Designing a helical minibinder against a Golgi to ER traffic protein 4-like protein

A tryptophan stands out at one end of the binding site on this target, a Golgi to ER traffic protein 4-like protein from Phaseoleae, possibly represented by a single domain. The starting 72-residue minibinder meets that ring with both of its helices and lays the first along the rest of the site. All structures and binding outcomes here are computed predictions, not measurements.

Target: MSRQRSKRAELPPAQENIEKLEKVVNEGNYYGAQQIYKSISARYVSAERYSEALDILHSGACIQLSHAQVTCGAELALLFVETLGKGKIPYDDEILDRLKKIYKLFPRVPLPQHLWDVDDMQQLSENIGNAKTRVEGCSSFLKAAIK

Starting binder: MSEEEEEERREIKFRLELKILLIEELGQQIILEIIFEAKMNGGSKREAISEIESIIRISNSIIEKLKKRINS

Modelled complex:
Amino acid sequence: MSRQRSKRAELPPAQENIEKLEKVVNEGNYYGAQQIYKSISARYVSAERYSEALDILHSGACIQLSHAQVTCGAELALLFVETLGKGKIPYDDEILDRLKKIYKLFPRVPLPQHLWDVDDMQQLSENIGNAKTRVEGCSSFLKAAIK
Amino acid sequence: MSEEEEEERREIKFRLELKILLIEELGQQIILEIIFEAKMNGGSKREAISEIESIIRISNSIIEKLKKRINS
């Protein structure tokens, strides 16, 4: 039992970081949160605290994607998969469910008929460009997880 | 069943489940390209829709075969 106020964990429990970073993302600072997600998860990986690194990366991927931040979310999703490999984490139903949750949070691709009804060619090009970015990010993530 | 055999079966199921999701994503990519090309080049909407329906049917057929492998 610790009695000292000066006690410090070099790496606190992952939940403290998750809660702080979720607030940063909810405030709209997506890029600032992204840099912290990457640096803190790397510190947990270096300490061989893979479960905590995975929790941070999973939380970050999910919340960035839920805010339509596809580039940020996909990057963290790829780091999540990379960390599974580094920690030699067994591929079981729990991990599959976590990967499926990330997948389901990627923004939806517009239905083909909705795209066809767009008359403004500038708007159409933007909609297709955004959808392609989303599909490429999601497929890269899935390809990495299959390996 | 040994623990090693059970673990191998879980890994096979794991990868098959993810392959199903990947097929859906690649199908969407092809569909987006069909729409963009047809609209940019003044192509036939009816022909584009026919191609999209064919991609969906092929994708669904492959997905159903993978689902059967997961359950067999």
């Amino acid at each position: 039992m610790s009695r000292q106020r000066s006690k410090r964990a070099e790496l606190p429990p992952a939940q403290e970081n998750i809660e702080k970073l979720e607030k940063v993302v909810n405030e709209g600072n997506y890029y600032g949160a992204q840099q912290i997600y990457k640096s803190i998860s790397a510190r947990y990986v270096s300490a061989e605290r893979y479960s905590e690194a995975l929790d941070i990366l999973h939380s970050g991927a999910c919340i960035q994607l839920s805010h339509a931040q596809v580039t940020c979310g996909a990057e963290l999703a790829l780091l999540f998969v990379e960390t599974l490999g580094k920690g030699k984490i067994p591929y079981d139903d729990e991990i599959l469910d976590r990967l499926k949750k990330i997948y389901k949070l990627f923004p939806r691709v517009p239905l083909p008929q909705h795209l066809w009804d767009v008359d403004d060619m500038q708007q159409l090009s933007e909609n297709i460009g955004n959808a392609k970015t989303r599909v490429e990010g999601c497929s890269s993530f899935l390809k990495a997880a299959i390996k | 069943m040994s623990e090693e055999e059970e673990e191998e079966r879980r890994e096979i199921k794991f990868r098959l489940e993810l392959k199903i999701l990947l097929i859906e994503e690649l199908g969407q990519q092809i569909i987006l390209e069909i729409i963009f090309e047809a609209k940019m080049n003044g192509g036939s909407k009816r022909e584009a829709i026919s191609e999209i329906e064919s991609i969906i049917r092929i994708s669904n057929s492959i997905i159903e075969k993978l689902k059967k492998r997961i359950n067999s």

The tryptophan is W116. Residues mentioned with numbers above 72 belong to the target, and the rest to the binder. Each candidate is built from the current lead, initially the starting binder, and compared with it. Because substitutions arrive together, their individual effects can only be inferred.

1. K19E, F36W and K39R alter helix 1, where K19 touches I146, F36 touches I128, and K39 lies against W116 and L124 while hydrogen-bonding to the backbone of W116 and V118. Predicted affinity is lower. The old contacts survive, W36 reaches S125, and R39 adds a backbone bond to L115. Binder R15 loses its bond to K147, but the contacts offer no clear explanation.

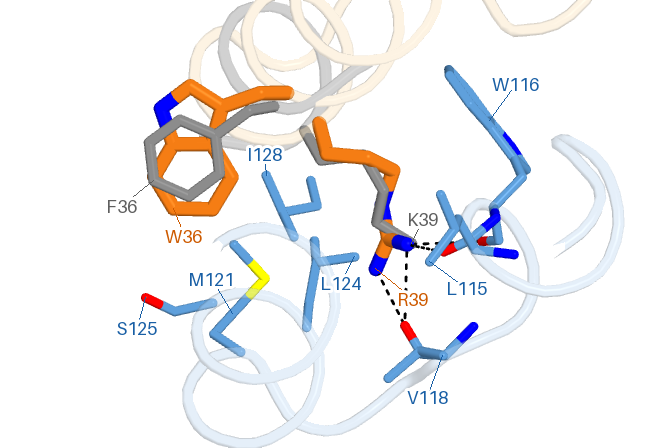
K39R and F36W near target W116, V118, S125 and I128, with old side chains gray, new ones orange and target residues blue. Here and below, any dashes link polar atoms that lie close in one sampled model; the text goes by what most predictions agree on, which may be fewer bonds.

2. E24D shortens an acid that hydrogen-bonds to Y103, and I35L reshapes a side chain resting on P112, L115 and W116. The candidate is predicted to bind more weakly. D24 gains a salt bridge with R108, but L35 leaves P112 and E25 loses its bond to Y103. Isoleucine's branching may fit this hydrophobic patch better.

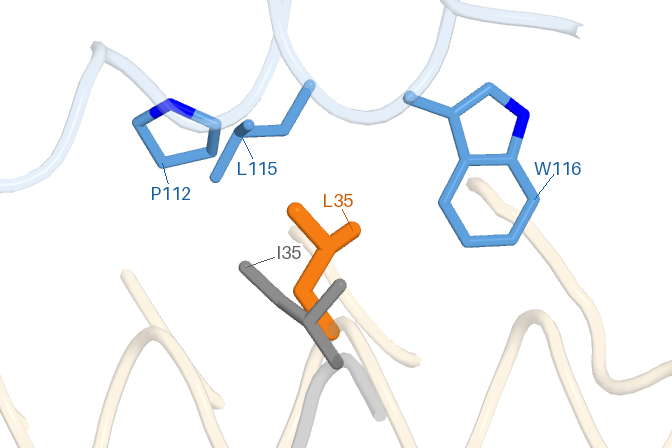
I35L beside target P112, L115 and W116.

3. L26R replaces a leucine with no steady target contact, while K45G removes a helix 2 side chain lying against W116. Predicted affinity falls. R26 finds no partner, and G45 scarcely reaches the ring. Glycine probably costs both packing and helix stability.

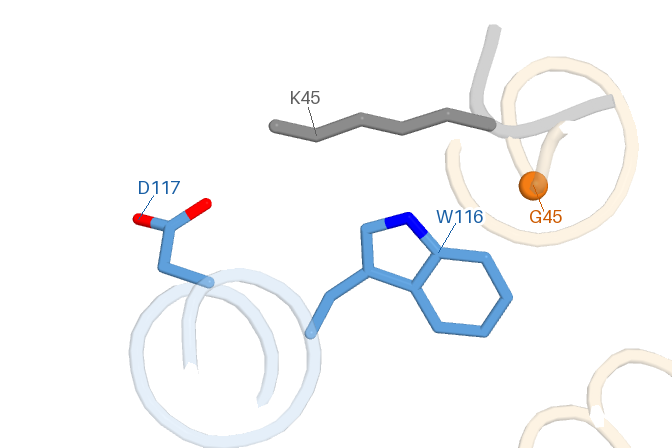
K45G near target W116 and D117.

4. F14M, L22N and K45W change residues that contact, respectively, Y91, I95, L96 and L99; S139, L142, K143 and I146; and W116. Predicted affinity is essentially unchanged, and the lead stands. M14 shifts toward D92 and D93, N22 trades some packing for a hydrogen bond to S139, and W45 adds P112 and Q113. Gains and losses may cancel.

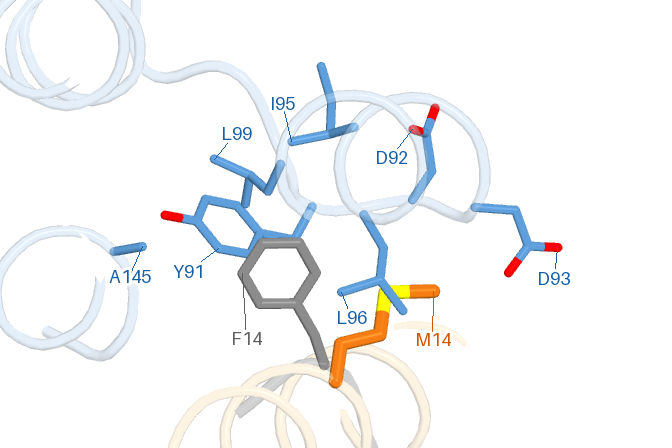
F14M among target Y91, D92, D93, I95, L96 and L99.

5. R15K, F36L and K45R come next. R15 touches Y91 and I146 and bonds to the backbone of I146 and K147, F36 meets I128, and K45 meets W116. The candidate is predicted to bind more tightly and becomes the current lead. K15 and L36 keep most of the old contacts, while R45 stays on W116 and forms a salt bridge with D117. That pairing may help, although K45 also makes it in the unsuccessful candidate 1.

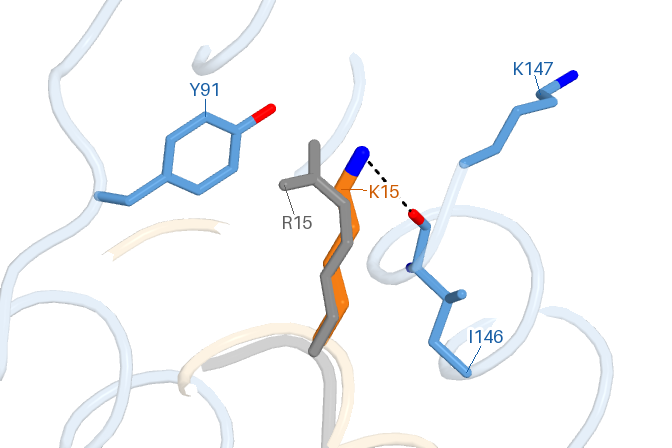
R15K beside target Y91, I146 and K147.

6. Q28P, Q29F and L32Y act on the middle of helix 1, where Q28 touches V109, Q29 grazes V135, and L32 contacts V109 and A131. Predicted affinity is lower. F29 covers A131, K132 and V135, and Y32 spreads from V109 to I128, yet E24 and E25 lose their bonds to Y103. Proline may distort the helix, or the bulky tyrosine may displace it.

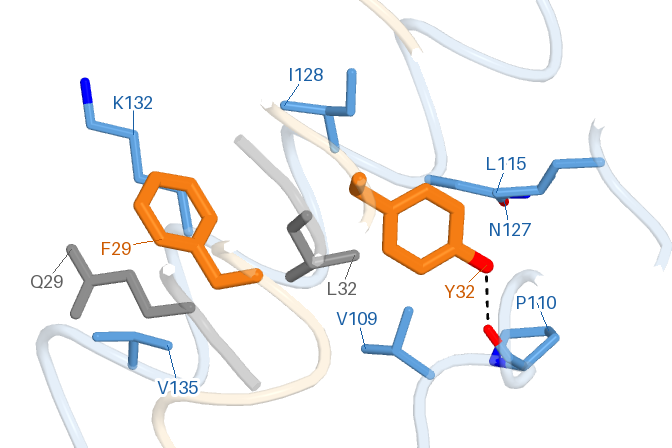
L32Y and Q29F near target V109, P110, I128, K132 and V135.

7. E11R reverses a charge beside Y91, and A48V enlarges a helix 2 residue touching W116. Weaker binding is predicted. Both positions keep their partners, but K15 loses Y91 and its backbone bond to I146. R11 may repel this lysine, one helical turn away.

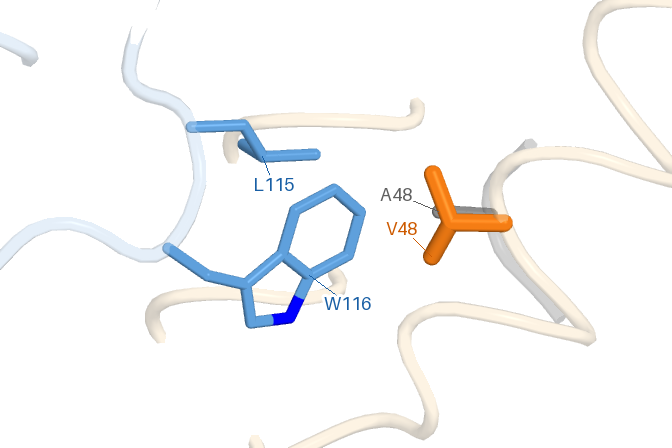
A48V beside target L115 and W116.

8. L21I, L26A and K39H replace a leucine on Y103 and L142, another that brushes S139, and the lysine bonded to the backbone of W116 and V118. Predicted affinity drops. I21 retains its partners and A26 has none, while H39 keeps only M121 and L124. Histidine is probably too short to donate the same hydrogen bonds.

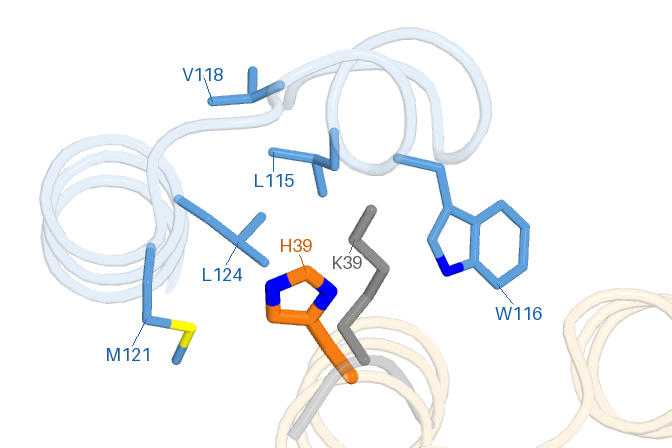
K39H near target W116, V118, M121 and L124.

9. K15R, L32V and G43N affect the lysine on Y91 and I146, the leucine on V109 and A131, and a loop glycine just reaching W116. This candidate is predicted to bind more weakly. R15 regains the K147 backbone bond but stops packing against I146, V32 swaps V109 for I128 and K132, and N43 stays marginal. Valine's poor helix propensity may contribute.

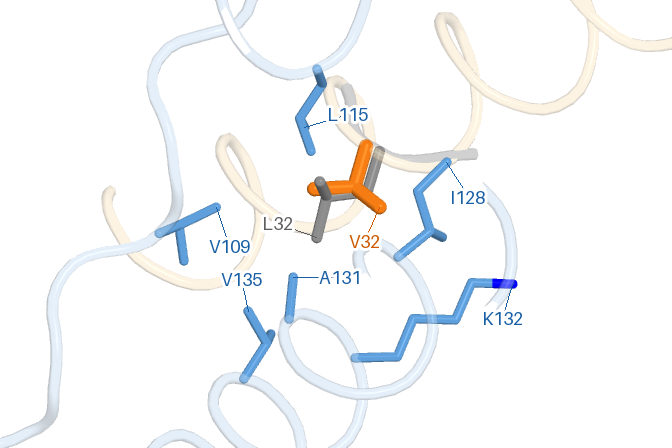
L32V among target V109, I128, A131 and K132.

10. F14M, E25F and A38V are combined. F14 occupies the patch around L96, E25 bonds to Y103 and forms a salt bridge with R134, and A38 touches W116. The result is lower predicted affinity. M14 again leaves I95 and L99, and V38 stays on W116. F25 lies against Y103, R134, V135 and C138, but this packing probably fails to replace the acid's polar interactions.

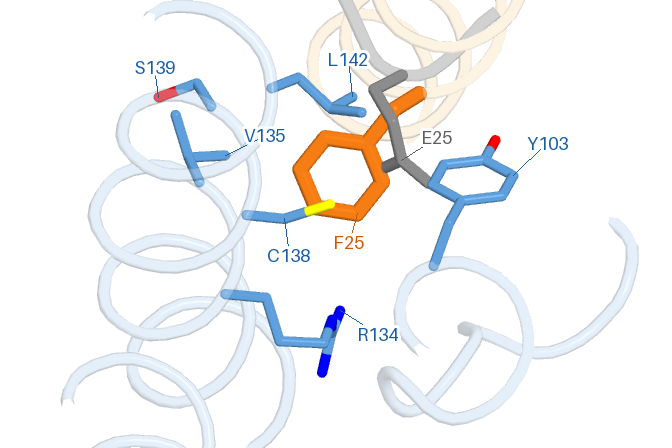
E25F near target Y103, R134, V135 and C138.

11. E17F removes an acid that touches L96 and pairs with K100, L32A trims the contact with V109 and A131, and L36Y enlarges the residue on I128. Predicted affinity is higher, making this the current lead. F17 has no steady contact, A32 only skims P112, L115 and I128, and Y36 extends to L124. A small residue at 32 may let the helix settle, consistent with Q28 now reaching P112.

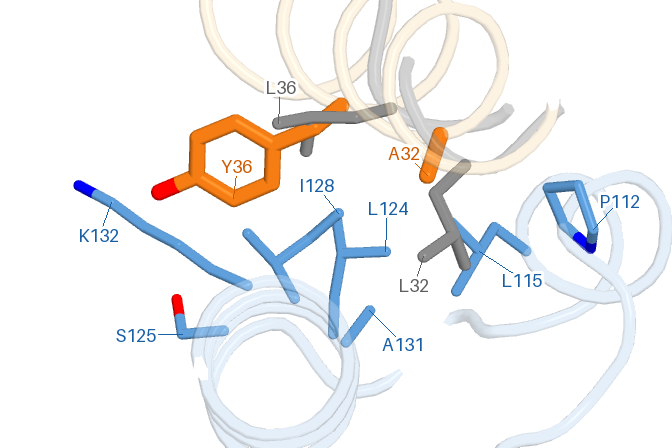
L32A and L36Y near target P112, L115, L124 and I128.

12. A32L, I35Q and R45V change the lightly engaged alanine, the isoleucine on P112, L115 and W116, and the arginine on W116. The candidate is predicted to bind far more weakly. L32 makes only glancing contacts, Q35 retains just P112, and V45 loses the target. With A38 also leaving W116, eroded packing around the tryptophan is the likely cause.

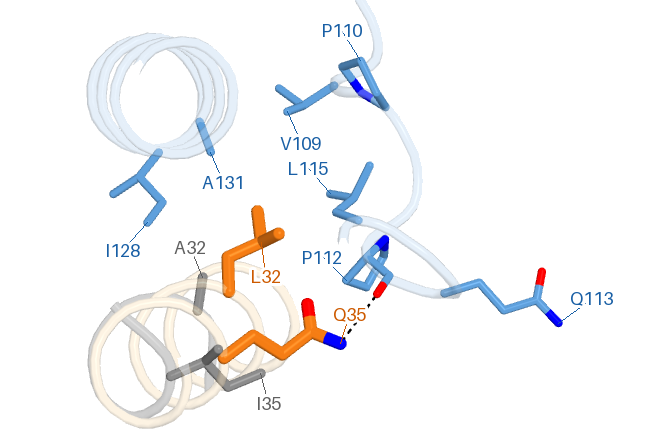
I35Q and A32L near target P112, L115, I128 and A131.

13. K15Q, I31V and I52V shorten the lysine spanning Y91, I146 and K147, an isoleucine on P112, and a helix 2 isoleucine grazing Q113 and W116. Predicted affinity is much lower. Q15 bonds to the backbone of A145 and K147 but leaves Y91, V31 keeps P112, and V52 loses contact. Lysine's reach and charge may matter, although these modest contact changes do not fully explain so large a fall.

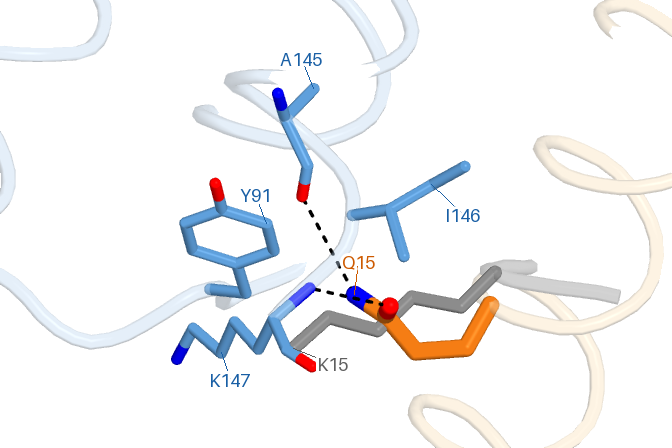
K15Q near target Y91, A145, I146 and K147.

14. E25F and Q28Y put rings in place of the acid contacting R134 and C138 and the glutamine on P112. Predicted affinity falls sharply. No reliable bound arrangement emerges, so new contacts cannot be described. Loss of the salt bridge, perhaps with crowding, is a plausible cause.

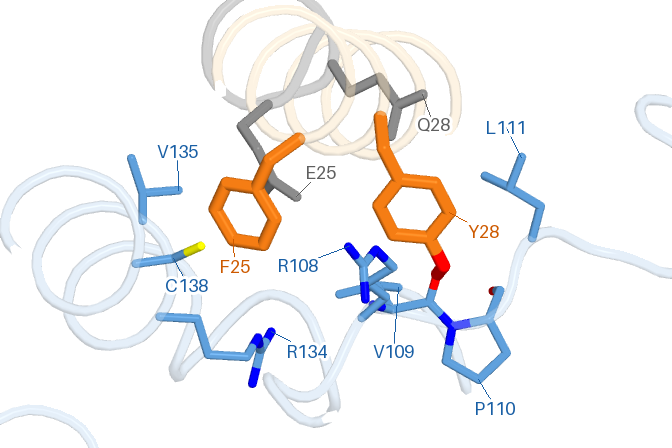
E25F and Q28Y near target V109, P110, R134 and C138.

15. F14I replaces the ring contacting Y91, L96, L99 and K100, and Q29F replaces the glutamine on V135. Tighter binding is predicted, and the candidate becomes the current lead. I14 sits on Y91, D92 and L96, apparently leaving room for F17 to reach L96 and K100. F29 covers A131, K132 and V135, as in candidate 6, where the accompanying substitutions may have masked a benefit.

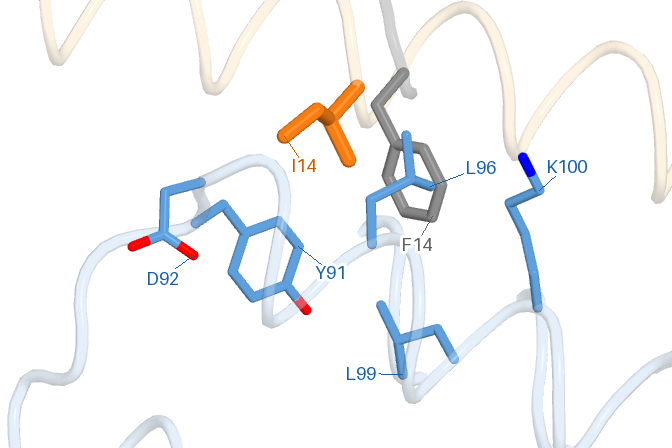
F14I among target Y91, D92, L96, L99 and K100.

16. K15D and E25M alter the lysine at Y91 and I146 and the acid paired with R134. Predicted affinity is lower. D15 leaves Y91, while M25 contacts Y103, V135 and C138 without a salt bridge. Both losses echo earlier candidates, suggesting that the original charges suit these positions.

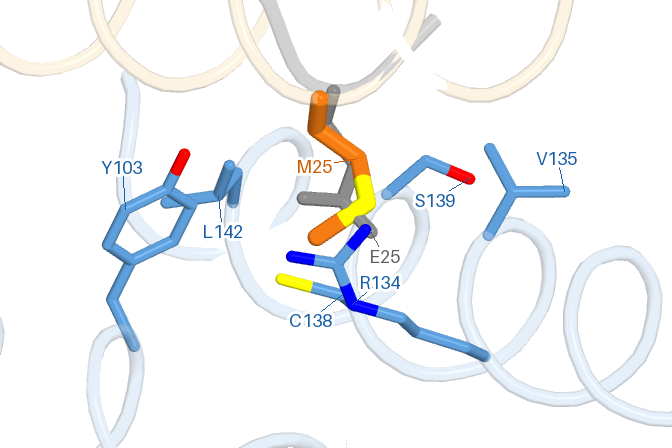
E25M near target Y103, R134, V135 and C138.

17. L26Y and I49N change peripheral residues, L26 brushing V135 and S139, and I49 brushing W116 from helix 2. Predicted affinity holds about level, so the lead is retained. Y26 rests on V135 and S139 and hydrogen-bonds to K143, while N49 bonds to W116. Such edge bonds may barely repay the cost of displacing water.

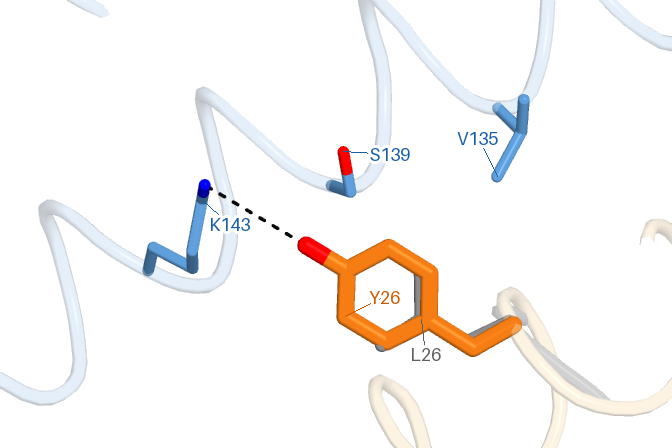
L26Y beside target V135, S139 and K143.

Candidate 15 is the best overall, with a confidently modelled interface and far higher predicted affinity than the starting binder. It carries F14I, R15K, E17F, Q29F, L32A, F36Y and K45R.

Final binder: MSEEEEEERREIKIKLFLKILLIEELGQFIIAEIIYEAKMNGGSRREAISEIESIIRISNSIIEKLKKRINS

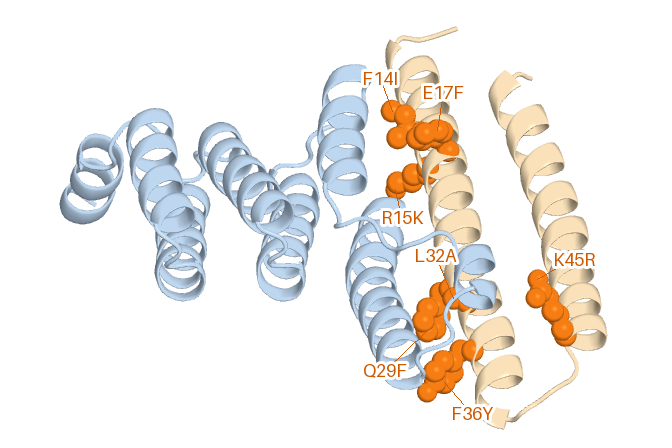
The final complex, with the target pale blue, the binder pale orange and side chains differing from the start as orange spheres.

The predictions favor a long, largely hydrophobic helical face with charged residues at particular points. Around target P112, L115 and W116, they favor isoleucine at binder position 35, alanine at 38 and 48, a lysine at 39 that reaches the target backbone, and a long side chain at 45. In the middle, they favor glutamate at 25 facing R134, and a small residue at 32 between aromatics at 29 and 36, which cover V135 and I128. At the other end, they favor isoleucine at 14 with phenylalanine at 17 over L96, lysine at 15 between Y91 and I146, and leucines at 18, 21 and 22 along L142 to I146. They count against combinations that strip packing from W116, remove the charge at 15 or 25, or put proline within helix 1. Additional contacts alone do not reliably raise predicted affinity.